# Mutations at the interface of a minibinder and a DUF2513 protein

The target was the DUF2513 domain-containing protein from Croceicoccus marinus.

Target sequence: MTRDMDTVRSLLLAIAGRSSDQAKEPFNDERFSGDELDFYMPLLSERGLIKTEMFNPLGANNIWLSVRLTWDGHDFLDTIRDDEIWRQTKEGVQKAGGFSLDLLKALAKGLVKKKIETHTGVELDL

Starting binder sequence: SEEEEEALLQKFLPVIRLLSKRIKKHGGGSKNVQRQYEELKRIFREEFKDNPDVDEMIEEIEAE

This is the structural model for those sequences.
């Protein structure tokens, strides 16, 4: 399985969209297979975008408990919520020849900074 | 310890609830889901064999 930019965004949106009651339950969303969750959850946690607790009582796909975004996860998701920012971010990463989360984050941040400066006339140092 | 037992209980109960819901949603579930659920219950009962409420907890979840 290879890292997919749209899957990362969709998973972060799904995590952010859970109510307080849903957050008490294991992560369960039919858009994502157990294999996808086993691939992305550790990667997103390793990069500090989410926190979660892995539980594997049966030896099959993991159960992902207490899944939530970190501060950095929320900041990143907020930069890519806008569909046009996301489209431009993906286009830039694809031209660089492959997925890099660091590049994705840097491009999204730069595009948001540019949008804010254009709209407000205020120069930002980000 | 009592804290460790409670922490582990809080991991098991949501998983039992999840599989119980899957079985109900699919009219008894597939053979594989049913096998996983029975094995999960067996593991849970063994882990908490000294807890007198273990079977009641399962029954309450299944009645949901």
């Amino acid at each position: 399985m290879t890292r997919d930019m749209d899957t990362v965004r969709s998973l972060l949106l799904a995590i952010a969209g859970r109510s307080s009651d849903q957050a008490k339950e294991p992560f369960n969303d039919e858009r994502f297979s157990g294999d996808e969750l086993d691939f992305y959850m550790p990667l997103l946690s390793e990069r500090g975008l989410i926190k979660t607790e892995m539980f594997n009582p049966l030896g099959a796909n993991n159960i992902w408990l207490s899944v939530r975004l970190t501060w950095d996860g929320h900041d990143f998701l907020d930069t890519i919520r806008d569909d046009e920012i996301w489209r431009q971010t993906k286009e830039g990463v694809q031209k660089a020849g492959g997925f890099s989360l660091d590049l994705l984050k840097a491009l999204a941040k730069g595009l948001v900074k540019k949008k804010i400066e254009t709209h407000t006339g205020v120069e930002l140092d980000l | 310890s009592e804290e460790e037992e409670e922490a582990l209980l809080q991991k098991f109960l949501p998983v039992i609830r999840l599989l119980s819901k899957r079985i109900k949603k699919h009219g008894g579930g597939s053979k594989n889901v049913q096998r996983q659920y029975e094995e999960l219950k067996r593991i849970f009962r063994e882990e908490f064999k000294d807890n007198p409420d273990v079977d009641e907890m399962i029954e309450e979840i299944e009645a949901e």

All structures and binding outcomes described here were computational predictions, and none was measured experimentally.

## The binder's first helix and the target's Asn28 and Phe55

The first design changed leucine 18 to isoleucine in the binder's first helix, where Leu18 rested against the target's Asn28. Predicted affinity fell sharply, and the starting sequence remained the parent sequence. The mutant could not be placed on the target with confidence. Isoleucine branches closer to the backbone than leucine, which may have spoiled the fit or the helix itself.

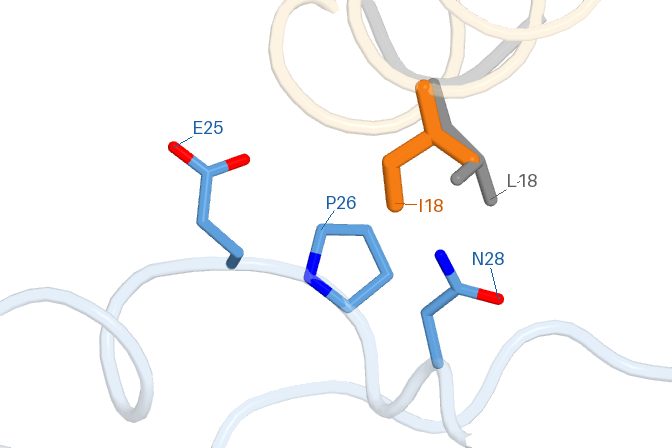
Leucine 18 to isoleucine, laid onto the parent's pose near target Glu25, Pro26 and Asn28, with the old side chain in gray, the new one in orange and target residues in blue. In every panel, a dashed line is a polar contact in that particular model; the text counts only contacts that most of the models share.

The next design changed phenylalanine 12 to isoleucine, replacing a ring in the same helix that lay against the target's Phe55. The predicted effect was strongly negative, and the mutation was discarded. No reliable complex emerged, possibly because a shorter, branched side chain could not reproduce the broad contact between aromatic rings.

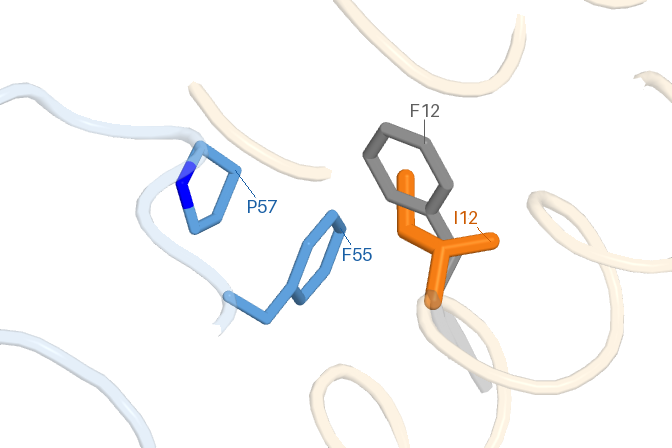
Phenylalanine 12 to isoleucine, with target Phe55 and Pro57.

Lysine 11 to methionine was then combined with leucine 40 to isoleucine. The binder's Lys11 formed a salt bridge with the target's Glu53 and also lay against Phe55 and Leu65, while Leu40, in the second helix, touched the target's Pro57 and Leu58. This design was predicted to bind worse and was not retained. Its binding mode was uncertain. Methionine cannot form the salt bridge and isoleucine reshapes a hydrophobic contact, so either mutation could have been responsible.

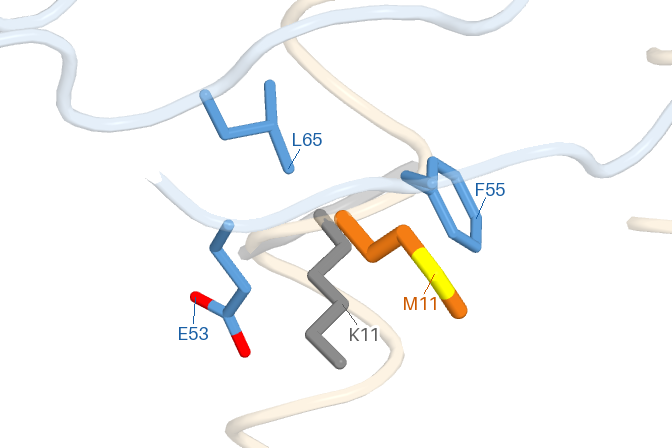
Lysine 11 to methionine, laid onto the parent's pose beside target Glu53, Phe55 and Leu65.

Leucine 19 to lysine altered a first-helix residue that only grazed the target's Leu58. Predicted affinity decreased greatly, leaving the parent sequence in place. No dependable pose was found, and so marginal a contact did not explain the loss. The charge may have disturbed hydrophobic packing within the binder.

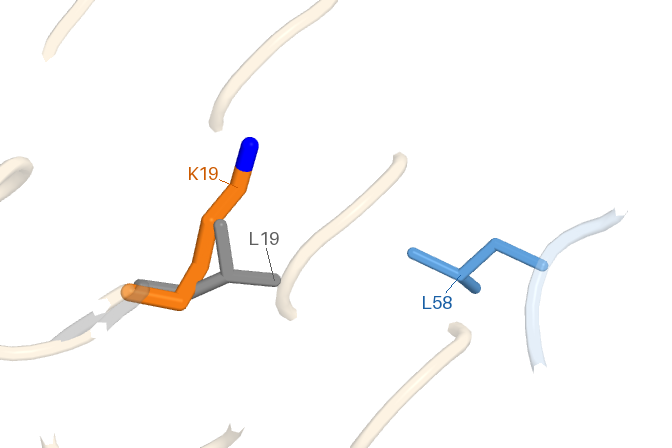
Leucine 19 to lysine, laid onto the parent's pose near target Leu58.

Another design paired glutamate 5 to lysine with phenylalanine 12 to tyrosine. The binder's Glu5 had no persistent contact with the target, whereas Phe12 met the target's Phe55. Predicted affinity rose, and this design became the parent sequence. Lys5 also stayed clear of the target, but Tyr12 kept Phe55 and additionally reached Pro57. Aromatic rings pack well against proline, making tyrosine a plausible contributor, although its effect was not separated from the charge reversal at position 5.

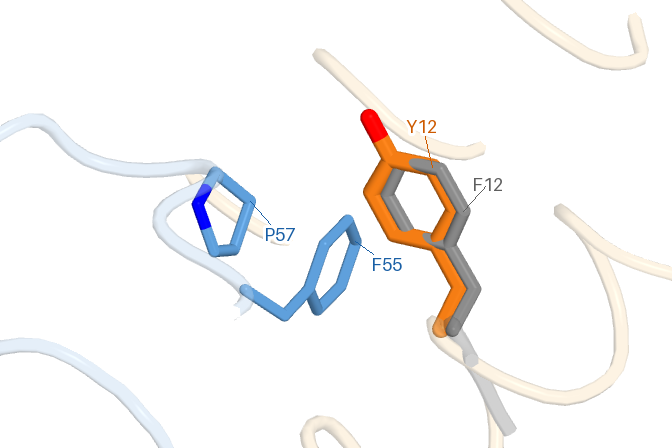
Phenylalanine 12 to tyrosine, with target Phe55 and Pro57.

## Charged and aromatic positions along the first helix

Arginine 22 to methionine was introduced together with glutamate 59 to alanine. Arg22, in the binder's first helix, brushed the target's Asn28, and Glu59, in the third helix, made no regular contact. The pair was computed to be highly unfavorable and was dropped. The complex was too uncertain to show which lost charge mattered.

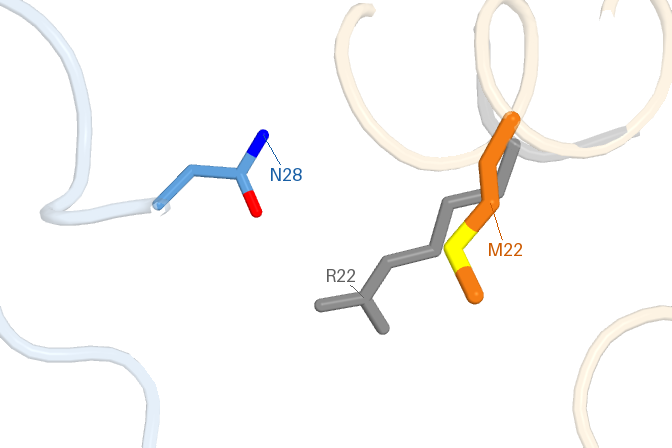
Arginine 22 to methionine, from the design that also changed position 59, laid onto the parent's pose near target Asn28.

Arginine 22 to methionine was also made alone, again replacing the side chain that brushed the target's Asn28. Predicted affinity dropped steeply, and the parent sequence was kept. With no confident placement here either, this mutation was sufficient for a large loss in this background. The faint contact of Arg22 offered little explanation.

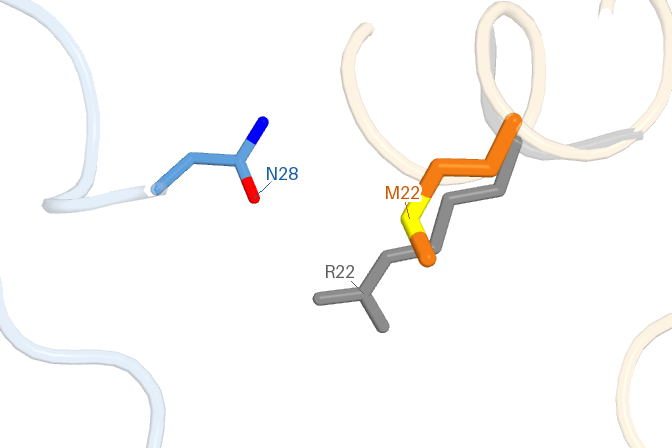
Arginine 22 to methionine as a single mutation, laid onto the parent's pose near target Asn28.

The following design combined tyrosine 12 to phenylalanine with lysine 21 to glutamate. The binder's Tyr12 lay on the target's Phe55 and Pro57, while Lys21 had no lasting partner on the target. It was predicted to bind much worse, so neither mutation was carried forward. Its pose was unresolved. Phenylalanine had been compatible with a defined complex in the starting sequence, so the charge reversal may have contributed alongside the missing hydroxyl.

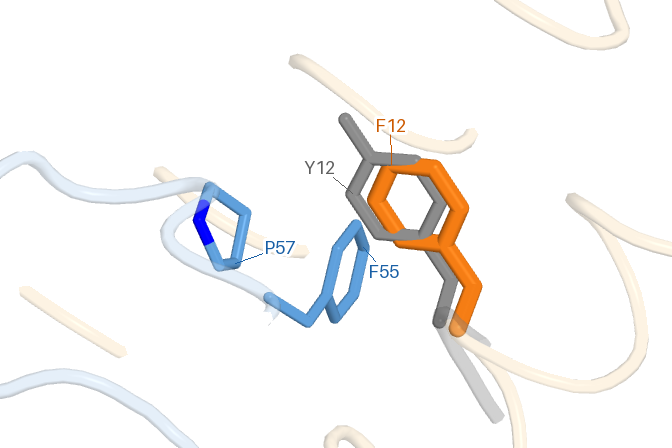
Tyrosine 12 to phenylalanine, with target Phe55 and Pro57.

## Both helices and the target's loops

In the binder's second helix, glutamine 36 to arginine replaced a residue that leaned on the target's Leu58. Predicted affinity decreased, and Gln36 was retained. Arg36 made only glancing contact with Leu58, and the binder's Lys25 lost its salt bridge to the target's Glu30. The bulky, charged guanidinium group probably suited that hydrophobic neighbor poorly.

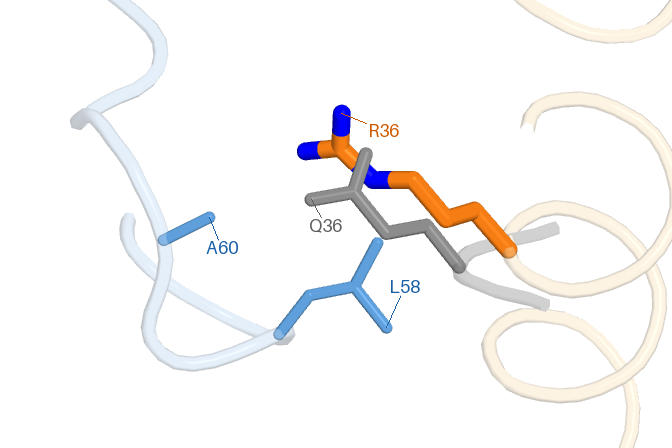
Glutamine 36 to arginine, with target Leu58 and Ala60.

Proline 14 to glutamate changed a residue within the binder's first helix that touched the target's Pro26. The predicted effect was positive, and the design became the new parent sequence. Glu14 had no steady contact, but the binder shifted on the target. Its Tyr12 gained a hydrogen bond to the backbone of the target's Leu58, its Leu19 met Pro26, and its Arg22 met Glu25. In exchange, the binder's Lys11, Lys25 and Glu39 lost their respective contacts with the target's Leu65, Glu30 and Leu58. Proline lacks the amide hydrogen needed for regular helical bonding, so its removal may have let the helix settle differently.

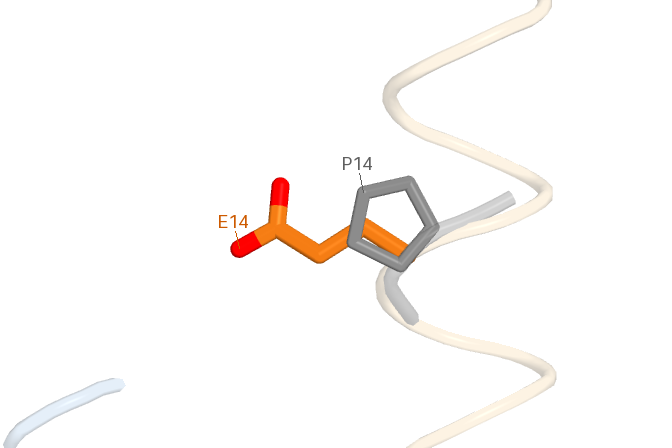
Proline 14 to glutamate, with the old binder laid onto the new pose and no target residue close enough to be drawn.

Valine 33 to leucine and glutamate 39 to tyrosine were then made together in the second helix. The binder's Val33 sat against the target's Asn28, and Glu39 just reached the target's Ala60. Predicted affinity fell substantially, and both were rejected. No trustworthy arrangement was obtained. Both replacements were larger and may have crowded the target's loops, but neither was examined alone.

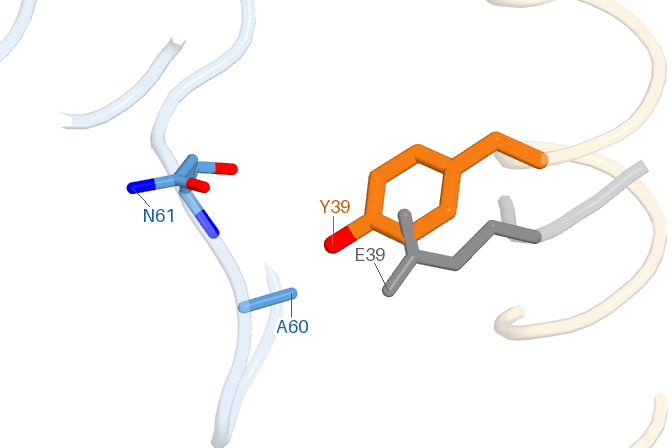
Glutamate 39 to tyrosine, with target Ala60 and Asn61.

Glutamine 36 to serine shortened a binder side chain that, in the shifted pose, hydrogen-bonded to the target's Asn28 and lay against Ile63. This was computed to be very unfavorable, and the parent sequence stood. Ser36 scarcely reached Asn28 and no longer touched Ile63. Although polar, serine was apparently too short to span the gap.

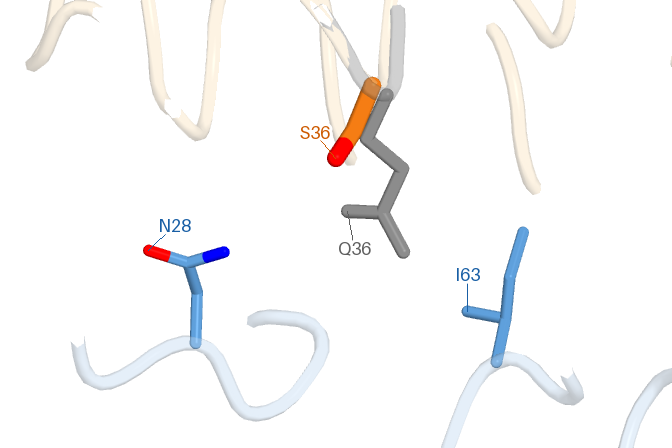
Glutamine 36 to serine, with target Asn28 and Ile63.

## The second helix beside the target's Pro57 and Leu58

Histidine 26 to arginine was paired with isoleucine 43 to leucine. His26, in the binder's first helix, lightly touched the target's Glu25, and Ile43, in the second, packed against the target's Pro57. The design was predicted to bind worse and was set aside. Arg26 found no steady partner despite the nearby acid. Leu43 still met Pro57, but the binder's Tyr12 lost its hydrogen bond to the target's Leu58 backbone, a possible cause of the decline.

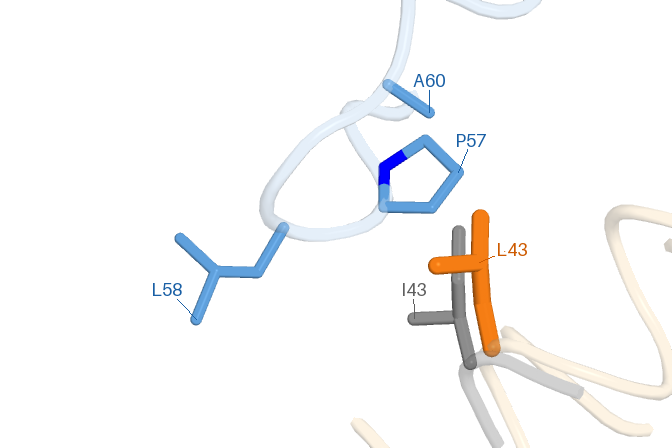
Isoleucine 43 to leucine, from the design that also changed position 26, with target Pro57, Leu58 and Ala60.

Isoleucine 43 to leucine was next examined alone, at the same contact with the target's Pro57. Predicted affinity decreased, so the parent sequence was unchanged. Leu43 preserved that contact, and the contacts gave no explanation for the loss. The mutation was nevertheless unfavorable in the predictions even without Arg26.

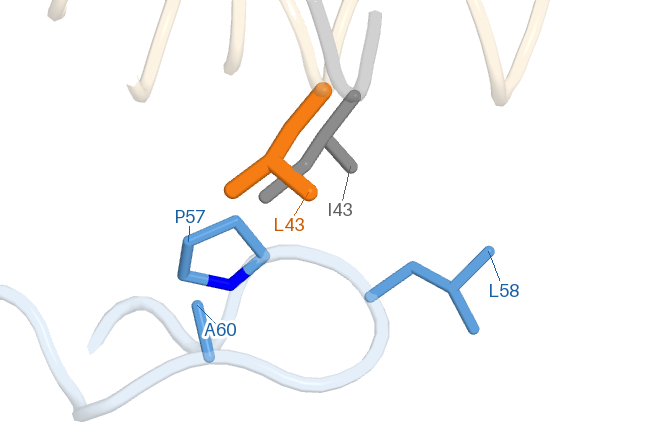
Isoleucine 43 to leucine as a single mutation, with target Pro57, Leu58 and Ala60.

Isoleucine 43 to serine placed a small polar residue where the binder's Ile43 had met the target's Pro57. Predicted affinity increased, and this design took over as the parent sequence. Ser43 kept Pro57 and added a hydrogen bond to the backbone of the target's Leu58. Elsewhere, the binder's Leu8 reached the target's Phe55, Ser30 reached the target's Glu30, and Asn32 bonded to the backbone of the target's Asp29, although the binder's Lys25 lost a salt bridge with the target's Asp21. The exposed loop backbone probably favored a compact hydrogen-bonding partner, which neither isoleucine nor leucine could supply.

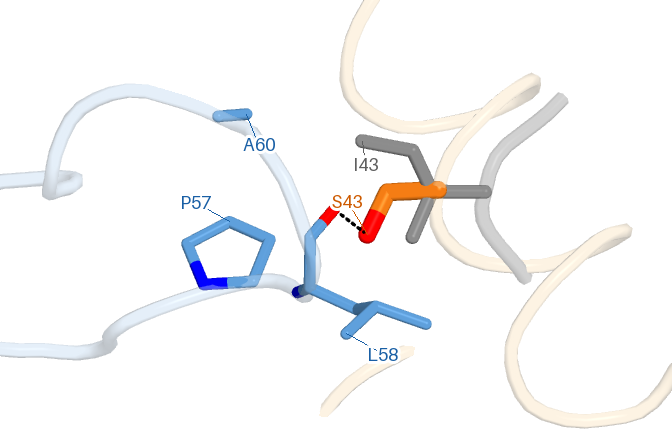
Isoleucine 43 to serine, with target Pro57, Leu58 and Ala60.

## Positions around the target's Glu25 to Phe32 loop and Gly59

Isoleucine 23 to valine trimmed a residue in the binder's first helix that had no consistent target contact. Predicted affinity was essentially unchanged, and the mutation was not adopted. Val23 likewise stayed off the target, and the binder seemed to tolerate one fewer methylene group there.

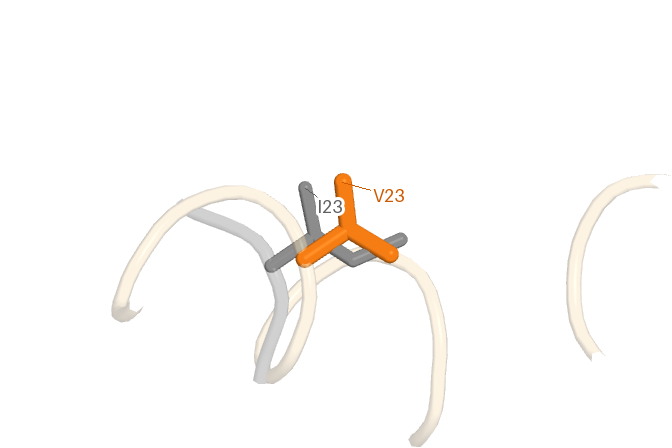
Isoleucine 23 to valine, with no target residue close enough to be drawn.

Glutamine 36 to lysine replaced the binder residue that bonded to the target's Asn28 and touched Ile63. The predicted effect was neutral, and glutamine stayed. Lys36 bonded instead to the backbone of the target's Phe27, while the binder's Asn32 lost its bonds to the backbones of the target's Asp29 and Phe32. Unlike serine, lysine could reach the loop, and its new bond may have offset the losses. Arginine had been assessed before the pose shifted, so its result was not directly comparable.

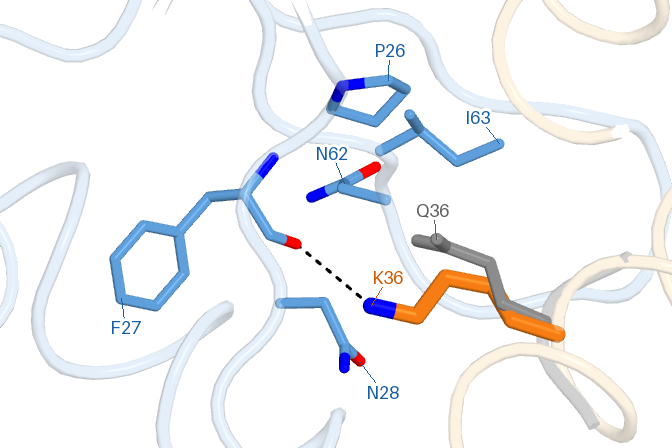
Glutamine 36 to lysine, with target Pro26, Phe27, Asn28, Asn62 and Ile63.

Arginine 42 to phenylalanine changed a second-helix residue that skimmed the target's Gly59 and Ala60. The design was predicted to bind about as well as the parent sequence, which was kept. Phe42 made no stable contact, suggesting that the ring had little to pack against. The binder's Ser43 gained packing on the target's Leu58 as Glu46 lost it, and the binder's Asn32 lost its bonds to the target's Asp29 and Phe32 backbones.

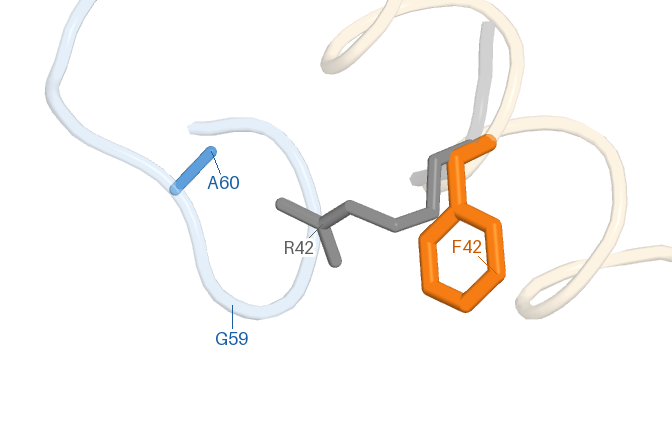
Arginine 42 to phenylalanine, with target Gly59 and Ala60.

Arginine 22 to methionine was combined with serine 30 to aspartate. The binder's Arg22 by now lay against the target's Glu25 in a salt bridge, and Ser30, in the loop between the first and second helices, touched and hydrogen-bonded to the target's Glu30. Predicted affinity hardly moved, and the pair was not taken forward. Met22 packed against the target's Glu25 and Asn28, while the binder's Lys25 took over the salt bridge. Asp30 lost contact, perhaps through repulsion between like charges, and the binder's Asn32 lost its contacts with the target's Asp29 and Glu30. The tolerance of methionine, previously so costly in the predictions, may have reflected the shifted pose and the substitute salt bridge, though an effect of Asp30 could not be excluded.

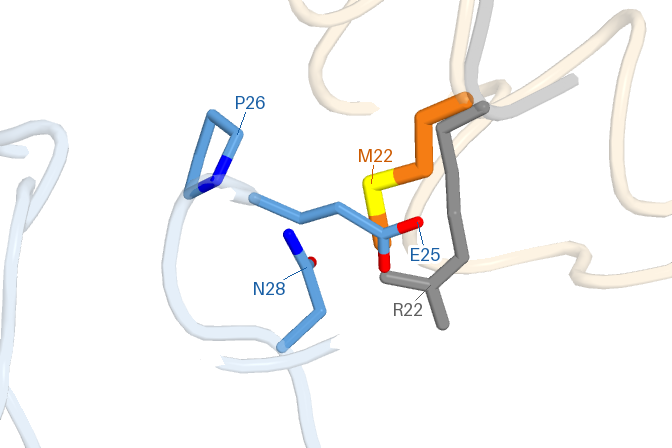
Arginine 22 to methionine, from the design that also changed position 30, with target Glu25, Pro26 and Asn28.

## The assembled interface

The best design carried glutamate 5 to lysine, phenylalanine 12 to tyrosine, proline 14 to glutamate and isoleucine 43 to serine. It was predicted to bind far better than the starting sequence, with a confidently modelled interface.

Best binder sequence: SEEEKEALLQKYLEVIRLLSKRIKKHGGGSKNVQRQYEELKRSFREEFKDNPDVDEMIEEIEAE

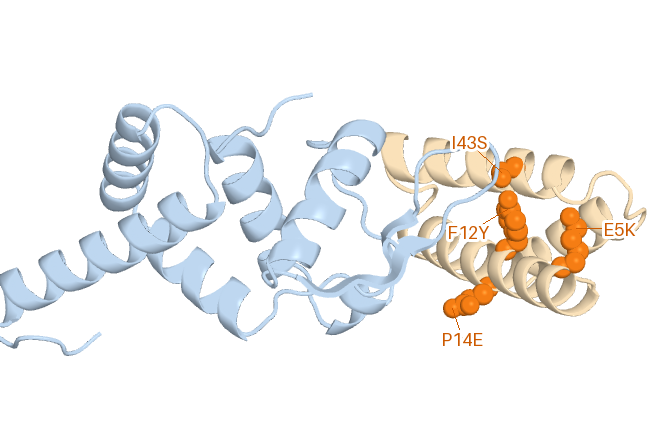
The whole final complex, with the target in pale blue, the binder in pale orange and the side chains that differ from the start as orange spheres.

## What the target wants from a binder

The predictions favored hydrophobic cover for the target's Phe55, Pro57 and Ile63, shared among the binder's Leu8, Tyr12, Val15 and Leu40, with Lys11 pairing with the target's Glu53. Binder position 12 was best served by an aromatic ring, and tyrosine could also bond to the target's Leu58 backbone. A small hydrogen-bonding residue at binder position 43 addressed that same backbone, while the binder's Glu46 and Glu47 lay against Leu58.

Along the target's other loop, the predictions favored leucines at binder positions 18 and 19 against Pro26, and a basic residue within reach of Glu25. The binder's Ser30 and Asn32 supplied hydrogen bonds around the target's Glu30, although some could be exchanged for other contacts without a net predicted loss. Beside the target's Asn28, the binder kept valine at position 33 and needed a long polar side chain, glutamine or lysine, at 36.

The predictions disfavored proline at binder position 14, isoleucine at 12 or 18, lysine at 19, serine at 36 and leucine at 43, as well as enlarging positions 33 and 39 together. Arginine at 36 and methionine at 22 were unfavorable in the earlier pose, and the later tolerance of methionine suggested that such preferences depended on the surrounding sequence and on how the binder sat on the target.